# Mutating a minibinder against a Desulfobacterales poly A polymerase head domain-containing protein

The binder covered a surface of loops, helix and exposed strand, where a patch of leucine, isoleucine and proline side chains lay among charged residues. This surface belonged to the target, a poly A polymerase head domain-containing protein from Desulfobacterales. All structures and outcomes described here were computed, and none was measured experimentally.

Target sequence: MYLASLLTDPKFVQPVERFFHHADIRGALNLLQDRLPASARILVVGGALRNLFIEVLHGRAPVTRDIDIFVDGLDSGFPLGSLLQDQQFERTDLKGVRWYPRGLDLAYDIGVLADFLVIRHGHLEPIPENLLTGIDFSMNAILYDPQHQRLMERGCTAAIRDRMIDFNSRIIPDKRLMAYRILLMGHKTGFIFSEPVFQYVRNRLALETLTELKRLFTTKIGKTKAAIIMESYTRLCRFHSYENYRVAHHSDNKRG

Starting minibinder, 63 residues: MTFDELLDLVDEYDFIYQVYETLDGETIVIVIIPIENGQITLYVYFDKDGTLVDIDAPVTYDD

In silico complex, binder last:
């Protein structure tokens, strides 16, 4: 449906470039780049860029706490942790690392592009266009290449303009809290769910009782956030169909 | 081998693993298997009917 395209409109490009020219962010990216092979490049994707676009289009955005990175030009299985031995980092799934640069309240989630599951499962060439097909939601399907100053998207501006949370990737992590993450994203953005997302959340969480869900969420994210997510879930469940959900949210969209 | 049999083996050996699914009902299980000087990353693919259709097991060595 959507294709990857270069985004050149200064309305979007300038805020992205300003964000990545901040000394602390630029310094962290330079530290990483200096430790990588010369043939490797950093590709920034997802939520940090989405939040910049929400601010551009709607005037207020969620707080950015993570920067998601894929490194192009590394062999499968490259040991990212070896680059960060003098740094605070932790290993993540699929050979990735979560890096906490000193002096920043930002975490960097770093993965090797060749190991990205959509690339491997689809036997795809490890290029930016194919990376974008594997990004979770269309509102996050955006990529910035700081070395070449190229900004690319796959339906991101349309999704954000429509205030829609919709799947972009065909591959979804089956982590117990993925549905909770979707509910939290809906709460933070105020965006409406597409029908596939609406059904996914309801179907995944219906496998457990409300008591079990509340306990799980409280353990993972604390009592206050768990209460917010549980309220969002129960409200979502009151709709008999997606059509009823959309009618109710058509009125709500006029308020955003 | 079935999805449940795979998870039983993974749990028996206490390997780190992750499960992914596609919107079409396919399942992907990724298992990290330590070896002497590195690890095997096992990618196990199940179709929508739960039938194992592919395995890929790249090896990564420590520095």

The binder's first strand and the following loop made backbone hydrogen bonds to target R170, I172 and D174, and all four of its strands contributed side chains. Each mutant was made from, and compared with, the best design so far, called the parent sequence.

## 1. T41Q

With T41Q in the binder's third strand, affinity was predicted to fall. T41 had hydrogen-bonded to target K95, and the mutant could not be placed reliably on the target. Glutamine also forms hydrogen bonds, but it may have been too long here, and it favors strands less than threonine does.

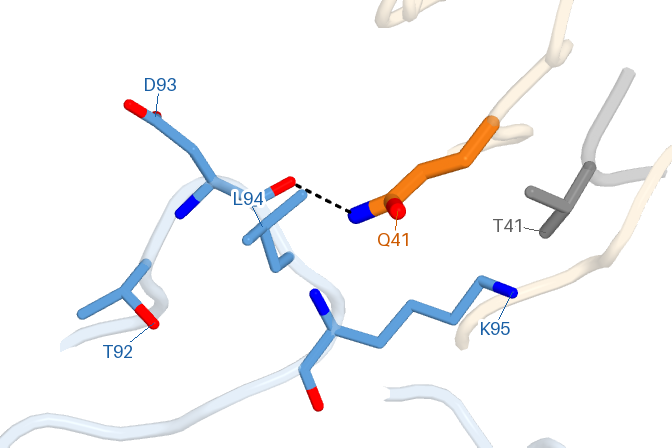
Binder T41Q near target T92, D93, L94 and K95, with the old side chain gray, the new one orange and target residues blue. In every panel, a dashed line is a polar contact in that particular model; the text follows the consensus of the predictions, so the two can differ.

## 2. L23A

Against the parent sequence, L23A likely lost on binding by a wide margin. In the loop after the first strand, L23 had rested against target F167 and R170 and shared a backbone hydrogen bond with R170. The mutant had no dependable binding mode, suggesting that leucine's nonpolar bulk helped anchor the loop.

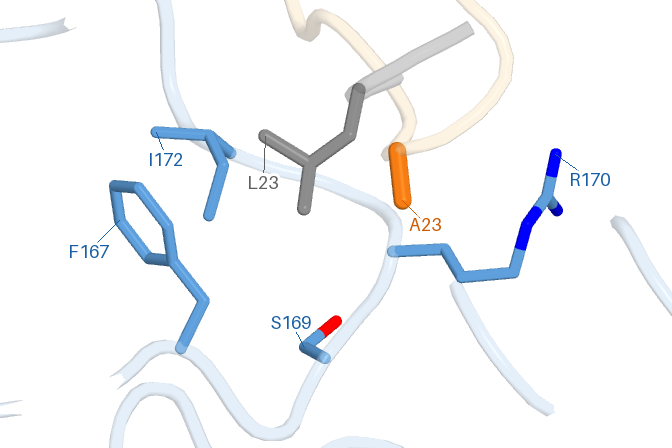
Binder L23A, laid onto the parent's pose, near target F167, R170 and I172.

## 3. L23Y

L23Y was likely detrimental to binding relative to the parent sequence. Its placement was uncertain, so no replacement for leucine's contacts with target F167 and R170 could be identified. Since smaller and larger side chains both fared worse, the site probably depended on shape.

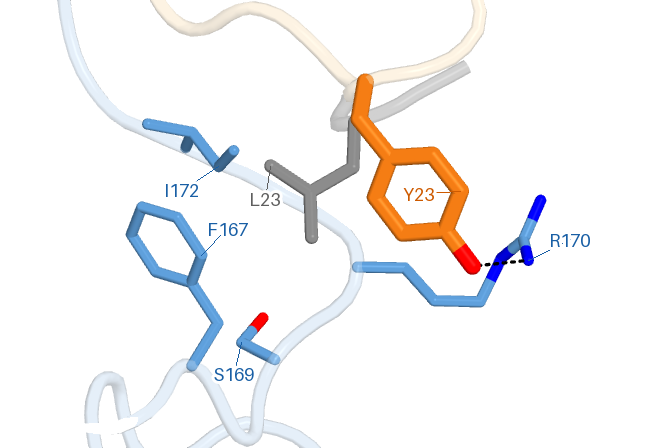
Binder L23Y beside target F167, S169, R170 and I172.

## 4. P58V and Y61N

If tested, the fourth-strand pair P58V and Y61N was expected to come out ahead of the parent sequence, and both were carried forward. V58 packed against target R120, which proline had only grazed. N61 brushed target P79, whereas tyrosine had lacked a steady partner.

Binder Y43 and T60 gained hydrogen bonds to the target backbone at D115 and G77, respectively. T60 also met target P79, while binder L23 lost target F167. Proline lacks a backbone NH and often distorts strands, so its removal may have let the sheet settle, but neither mutation was examined alone.

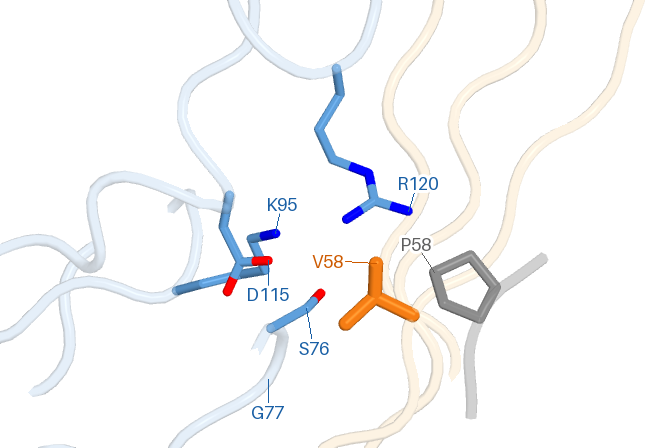
Binder P58V near target G77, K95, D115 and R120.

## 5. V19L

Predicted binding was preserved under V19L, which was not adopted. This first-strand position kept its backbone hydrogen bond to target D174 but stopped packing against it. Binder E21 left the like-charged D174 and gained a salt bridge to target K175, while binder Q18 lost its K175 contact. These changes may have offset one another.

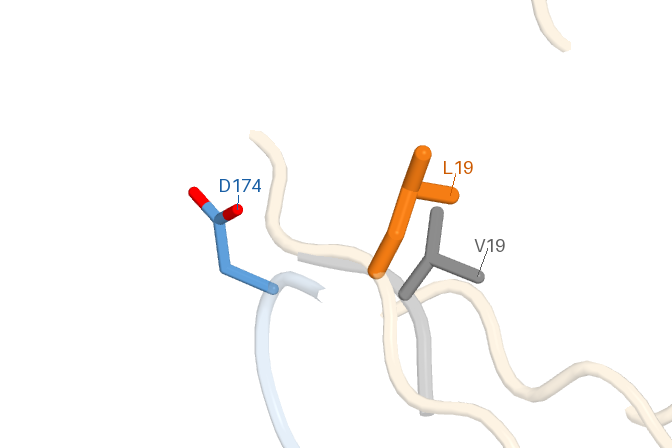
Binder V19L beside target D174.

## 6. Y20F

With Y20F in the first strand, affinity was predicted to hold steady, and the parent sequence was retained. Both rings lay against target L117, I171, I172 and P173, suggesting that this nonpolar patch had little use for the hydroxyl. Binder D63 gained a contact with target S82, without evident benefit.

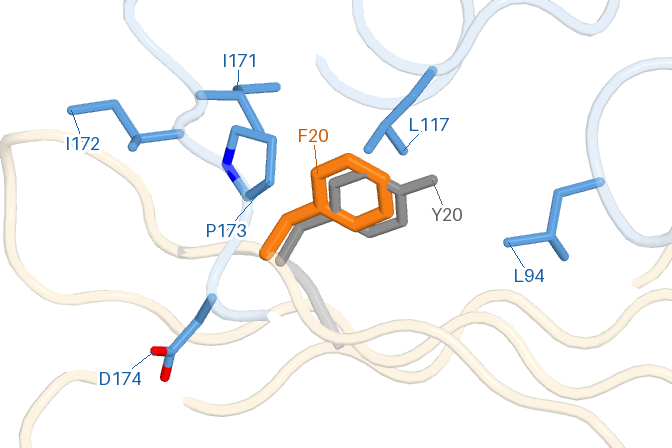
Binder Y20F among target L117, I171, I172 and P173.

## 7. Q18Y

Against the parent sequence, Q18Y likely lost on binding. The first-strand glutamine had touched target L94 and K175, whereas tyrosine lay against target D93. Binder Y43 also lost its hydrogen bond to target D115, and binder V19 and T60 lost some packing, so the bulky ring may have shifted the whole sheet.

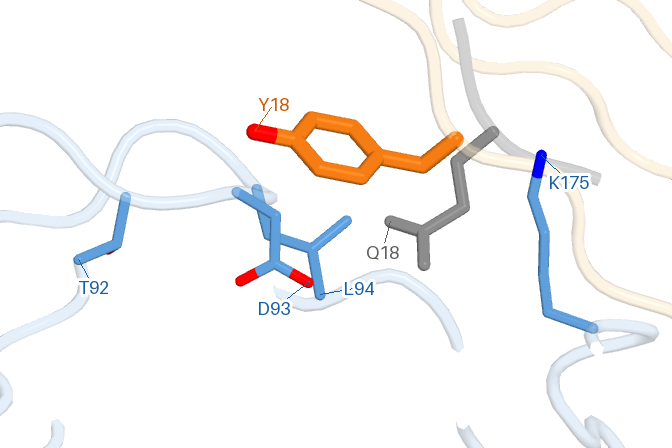
Binder Q18Y near target D93, L94 and K175.

## 8. I32F

I32F was likely detrimental to binding relative to the parent sequence. On the second strand, I32 had only skimmed target D93 and K95, and the mutant gave no trustworthy complex. Such faint contacts did not explain the loss.

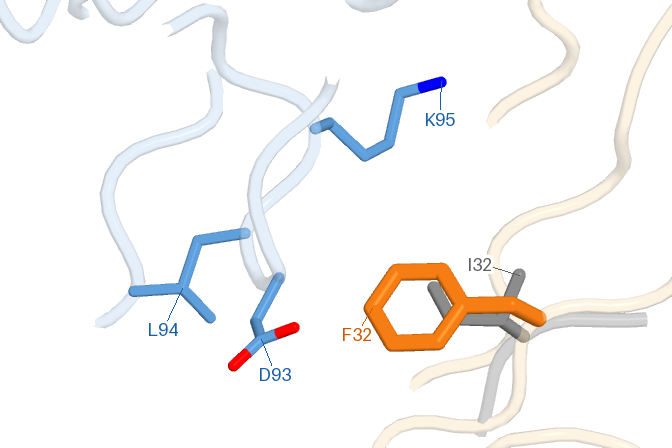
Binder I32F near target D93, L94 and K95.

## 9. Y20I

In a binding test, Y20I was expected to fall behind the parent sequence. Tyrosine had covered target L117, I171, I172 and P173, while the mutant's position remained unresolved. Because phenylalanine had been tolerated, this patch appeared to need a broad aromatic ring as well as hydrophobicity.

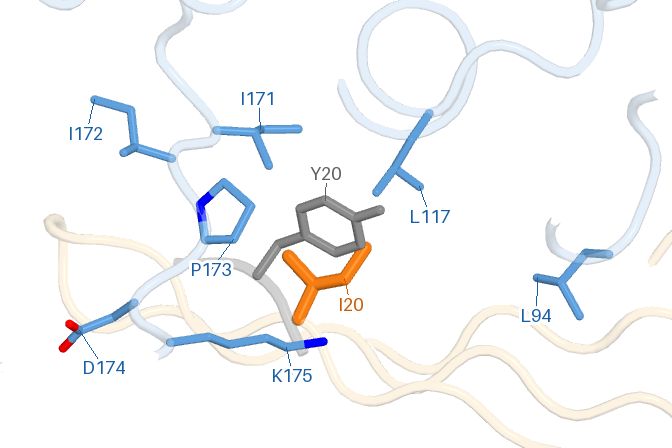
Binder Y20I among target L117, I171, I172 and P173.

## 10. T60E

Modelled binding was impaired under T60E. On the fourth strand, T60 had hydrogen-bonded to the backbone of target G77 and nestled against G77 and P79. No convincing arrangement emerged for the mutant, perhaps because a long, charged glutamate could not fit so closely against that loop.

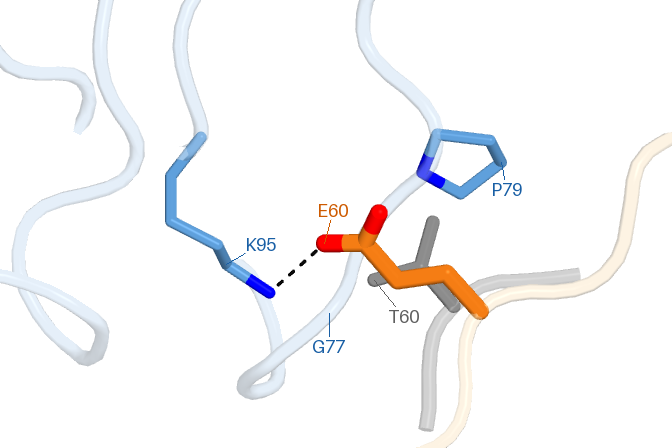
Binder T60E near target G77, P79 and K95.

## 11. Y45F

With Y45F in the third strand, affinity was predicted to rise, and the mutation joined the parent sequence. Either ring contacted target H121, while binder Q18 and E21 lost packing against target K175 and D174, respectively. The contacts did not explain the gain, although phenylalanine may have been easier to bury.

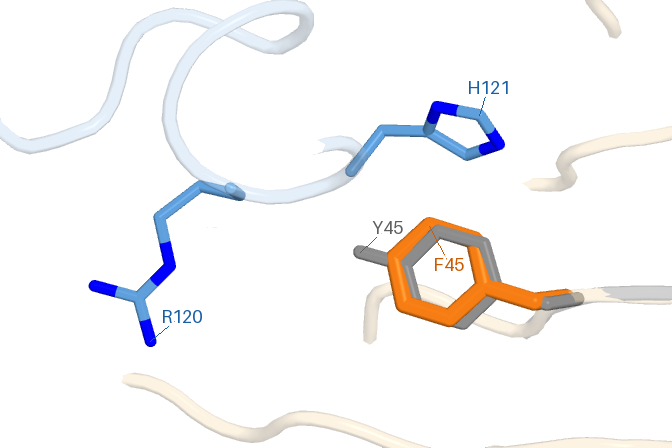
Binder Y45F beside target R120 and H121.

## 12. D62Y

Against the parent sequence, D62Y likely won on binding, and it was kept. In the binder's C-terminal tail, a salt bridge to target R91 gave way to tyrosine packing against the same residue. An aromatic face suits arginine and may have been worth more than an ion pair competing with water.

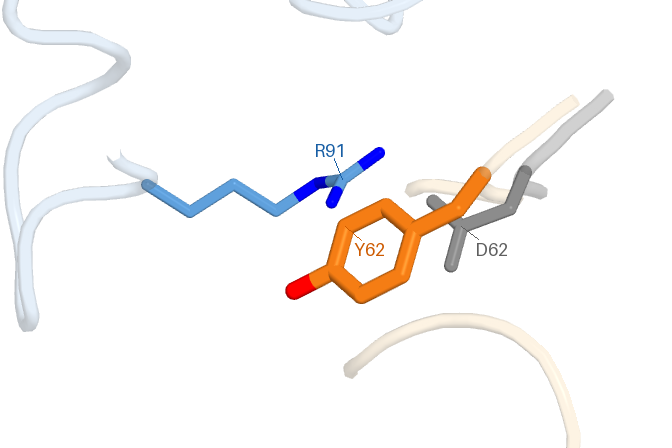
Binder D62Y beside target R91.

## 13. Q39K

Q39K was likely beneficial for binding relative to the parent sequence and was carried forward. The third-strand glutamine had made no lasting target contact, whereas lysine hydrogen-bonded to the backbone of target D93. Binder Q18 also gained a hydrogen bond to target K175. Lysine's longer reach plausibly helped, as might its positive charge near an aspartate.

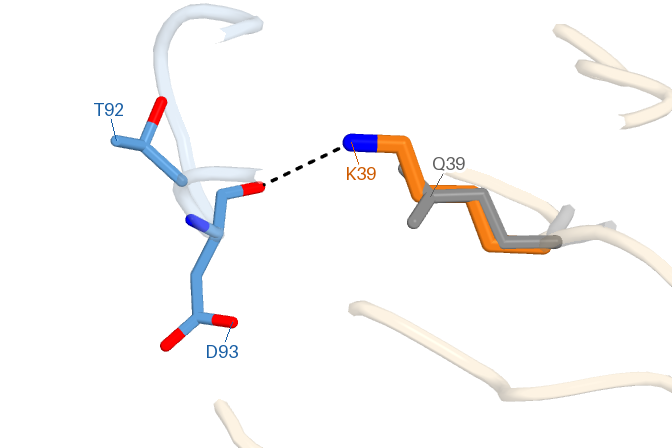
Binder Q39K near target T92 and D93.

## 14. Y20F

If tested in this updated background, Y20F was expected to come out level with the parent sequence. Packing against target L117, I171, I172 and P173 was unchanged, again suggesting a dispensable hydroxyl. Tyrosine stayed.

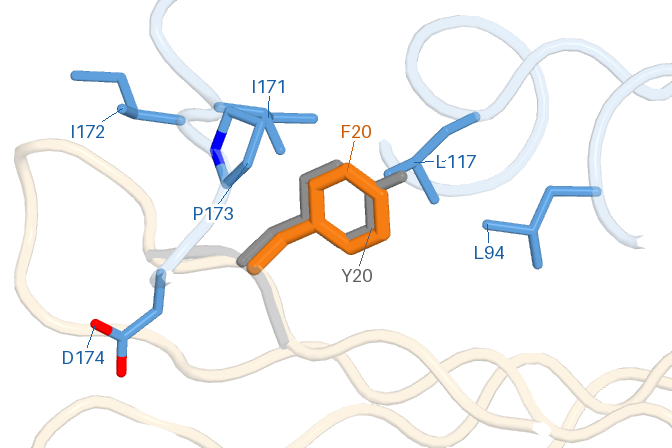
Binder Y20F with target L94, L117, I171, I172 and P173.

## 15. V19L

Computed binding was again preserved under V19L, and valine was retained. Leucine kept the backbone hydrogen bond to target D174 but not the packing, and binder I32 lost contact with target L94. Position 19 seemed to contribute mainly through its backbone.

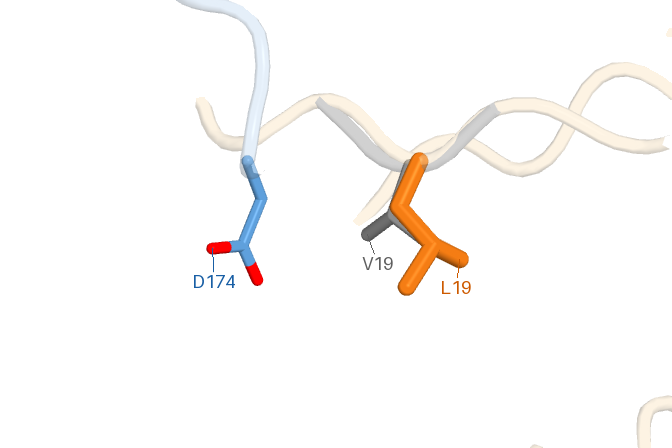
Binder V19L next to target D174.

## 16. Y20F and I32F

With both Y20F and I32F, affinity was predicted to hold steady, and neither was adopted. F20 kept tyrosine's partners, and F32 lay against target D93 and L94, as I32 by then did. Binder K39 gained a hydrogen bond to the backbone of target T92, and binder V58 reached target D115. Meanwhile, binder Q18 lost target K175, and binder I30 lost target L94.

I32F alone had been unfavorable in an earlier parent. Its tolerance here could have reflected Y20F or the mutations adopted since.

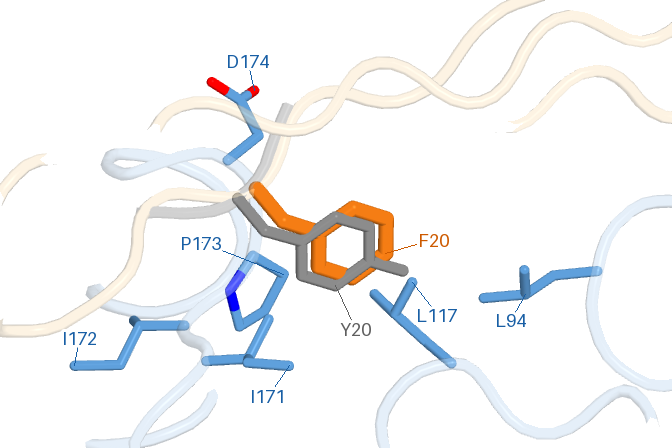
Binder Y20F near target L94, L117, I171 and P173.

## 17. I16R

Against the parent sequence, I16R likely tied on binding and was not kept. In the loop before the first strand, arginine preserved isoleucine's packing against target D93 and added a salt bridge to it. Binder K39 gained a hydrogen bond to the backbone of target T92, and binder V58 met target D115, while binder I32 lost target L94. The cost of desolvating and ordering arginine may have cancelled the gains.

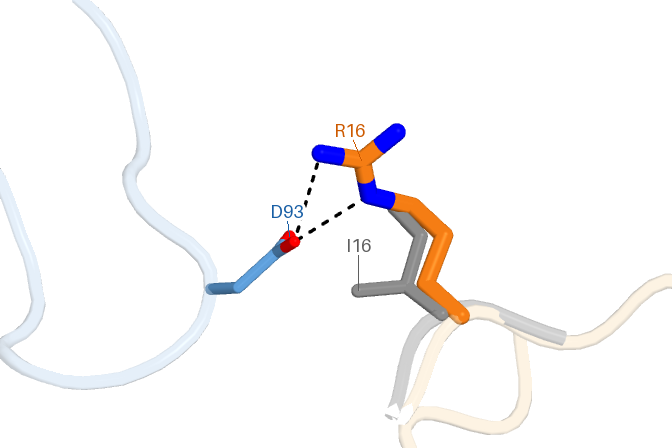
Binder I16R beside target D93.

## The final design and the target's preferences

The best design combined Q39K, Y45F, P58V, Y61N and D62Y. It was predicted to bind far better than the starting design, and its interface was modelled with confidence.

Final sequence: MTFDELLDLVDEYDFIYQVYETLDGETIVIVIIPIENGKITLYVFFDKDGTLVDIDAVVTNYD

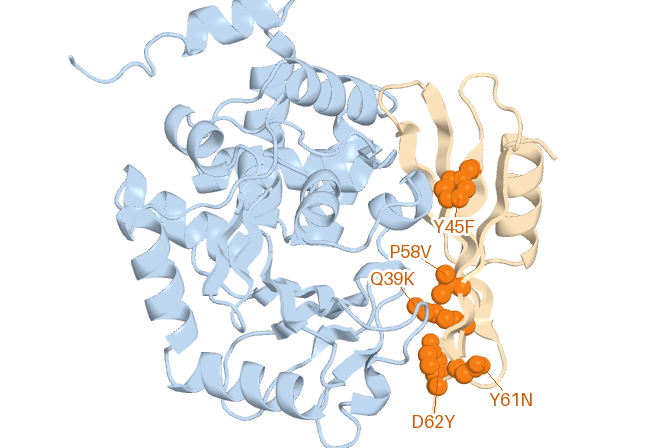
The final complex, with the target pale blue, the binder pale orange and side chains that differ from the start as orange spheres.

The predictions favored a binder whose backbone at positions 19, 21 and 23 paired with target D174, I172 and R170, with tyrosine or phenylalanine at position 20 covering the nonpolar patch. Binder I28, I30 and Y43 surrounded target L117, and binder E21, D24 and D56 formed salt bridges to target R204, R170 and R120, although these six positions were never varied.

Around that core, the favored binder had glutamine at 18, leucine at 23, threonine at 41 and 60, a lysine at 39 reaching the target backbone, phenylalanine at 45 against target H121, and tyrosine at 62 against target R91. Valine at 58 and asparagine at 61 were favored as a pair. Binder positions 16 and 19 tolerated arginine and leucine, respectively, while phenylalanine at 32 depended on context. The predictions argued against alanine or tyrosine at 23, isoleucine at 20, tyrosine at 18, and the longer polar side chains tried at 41 and 60.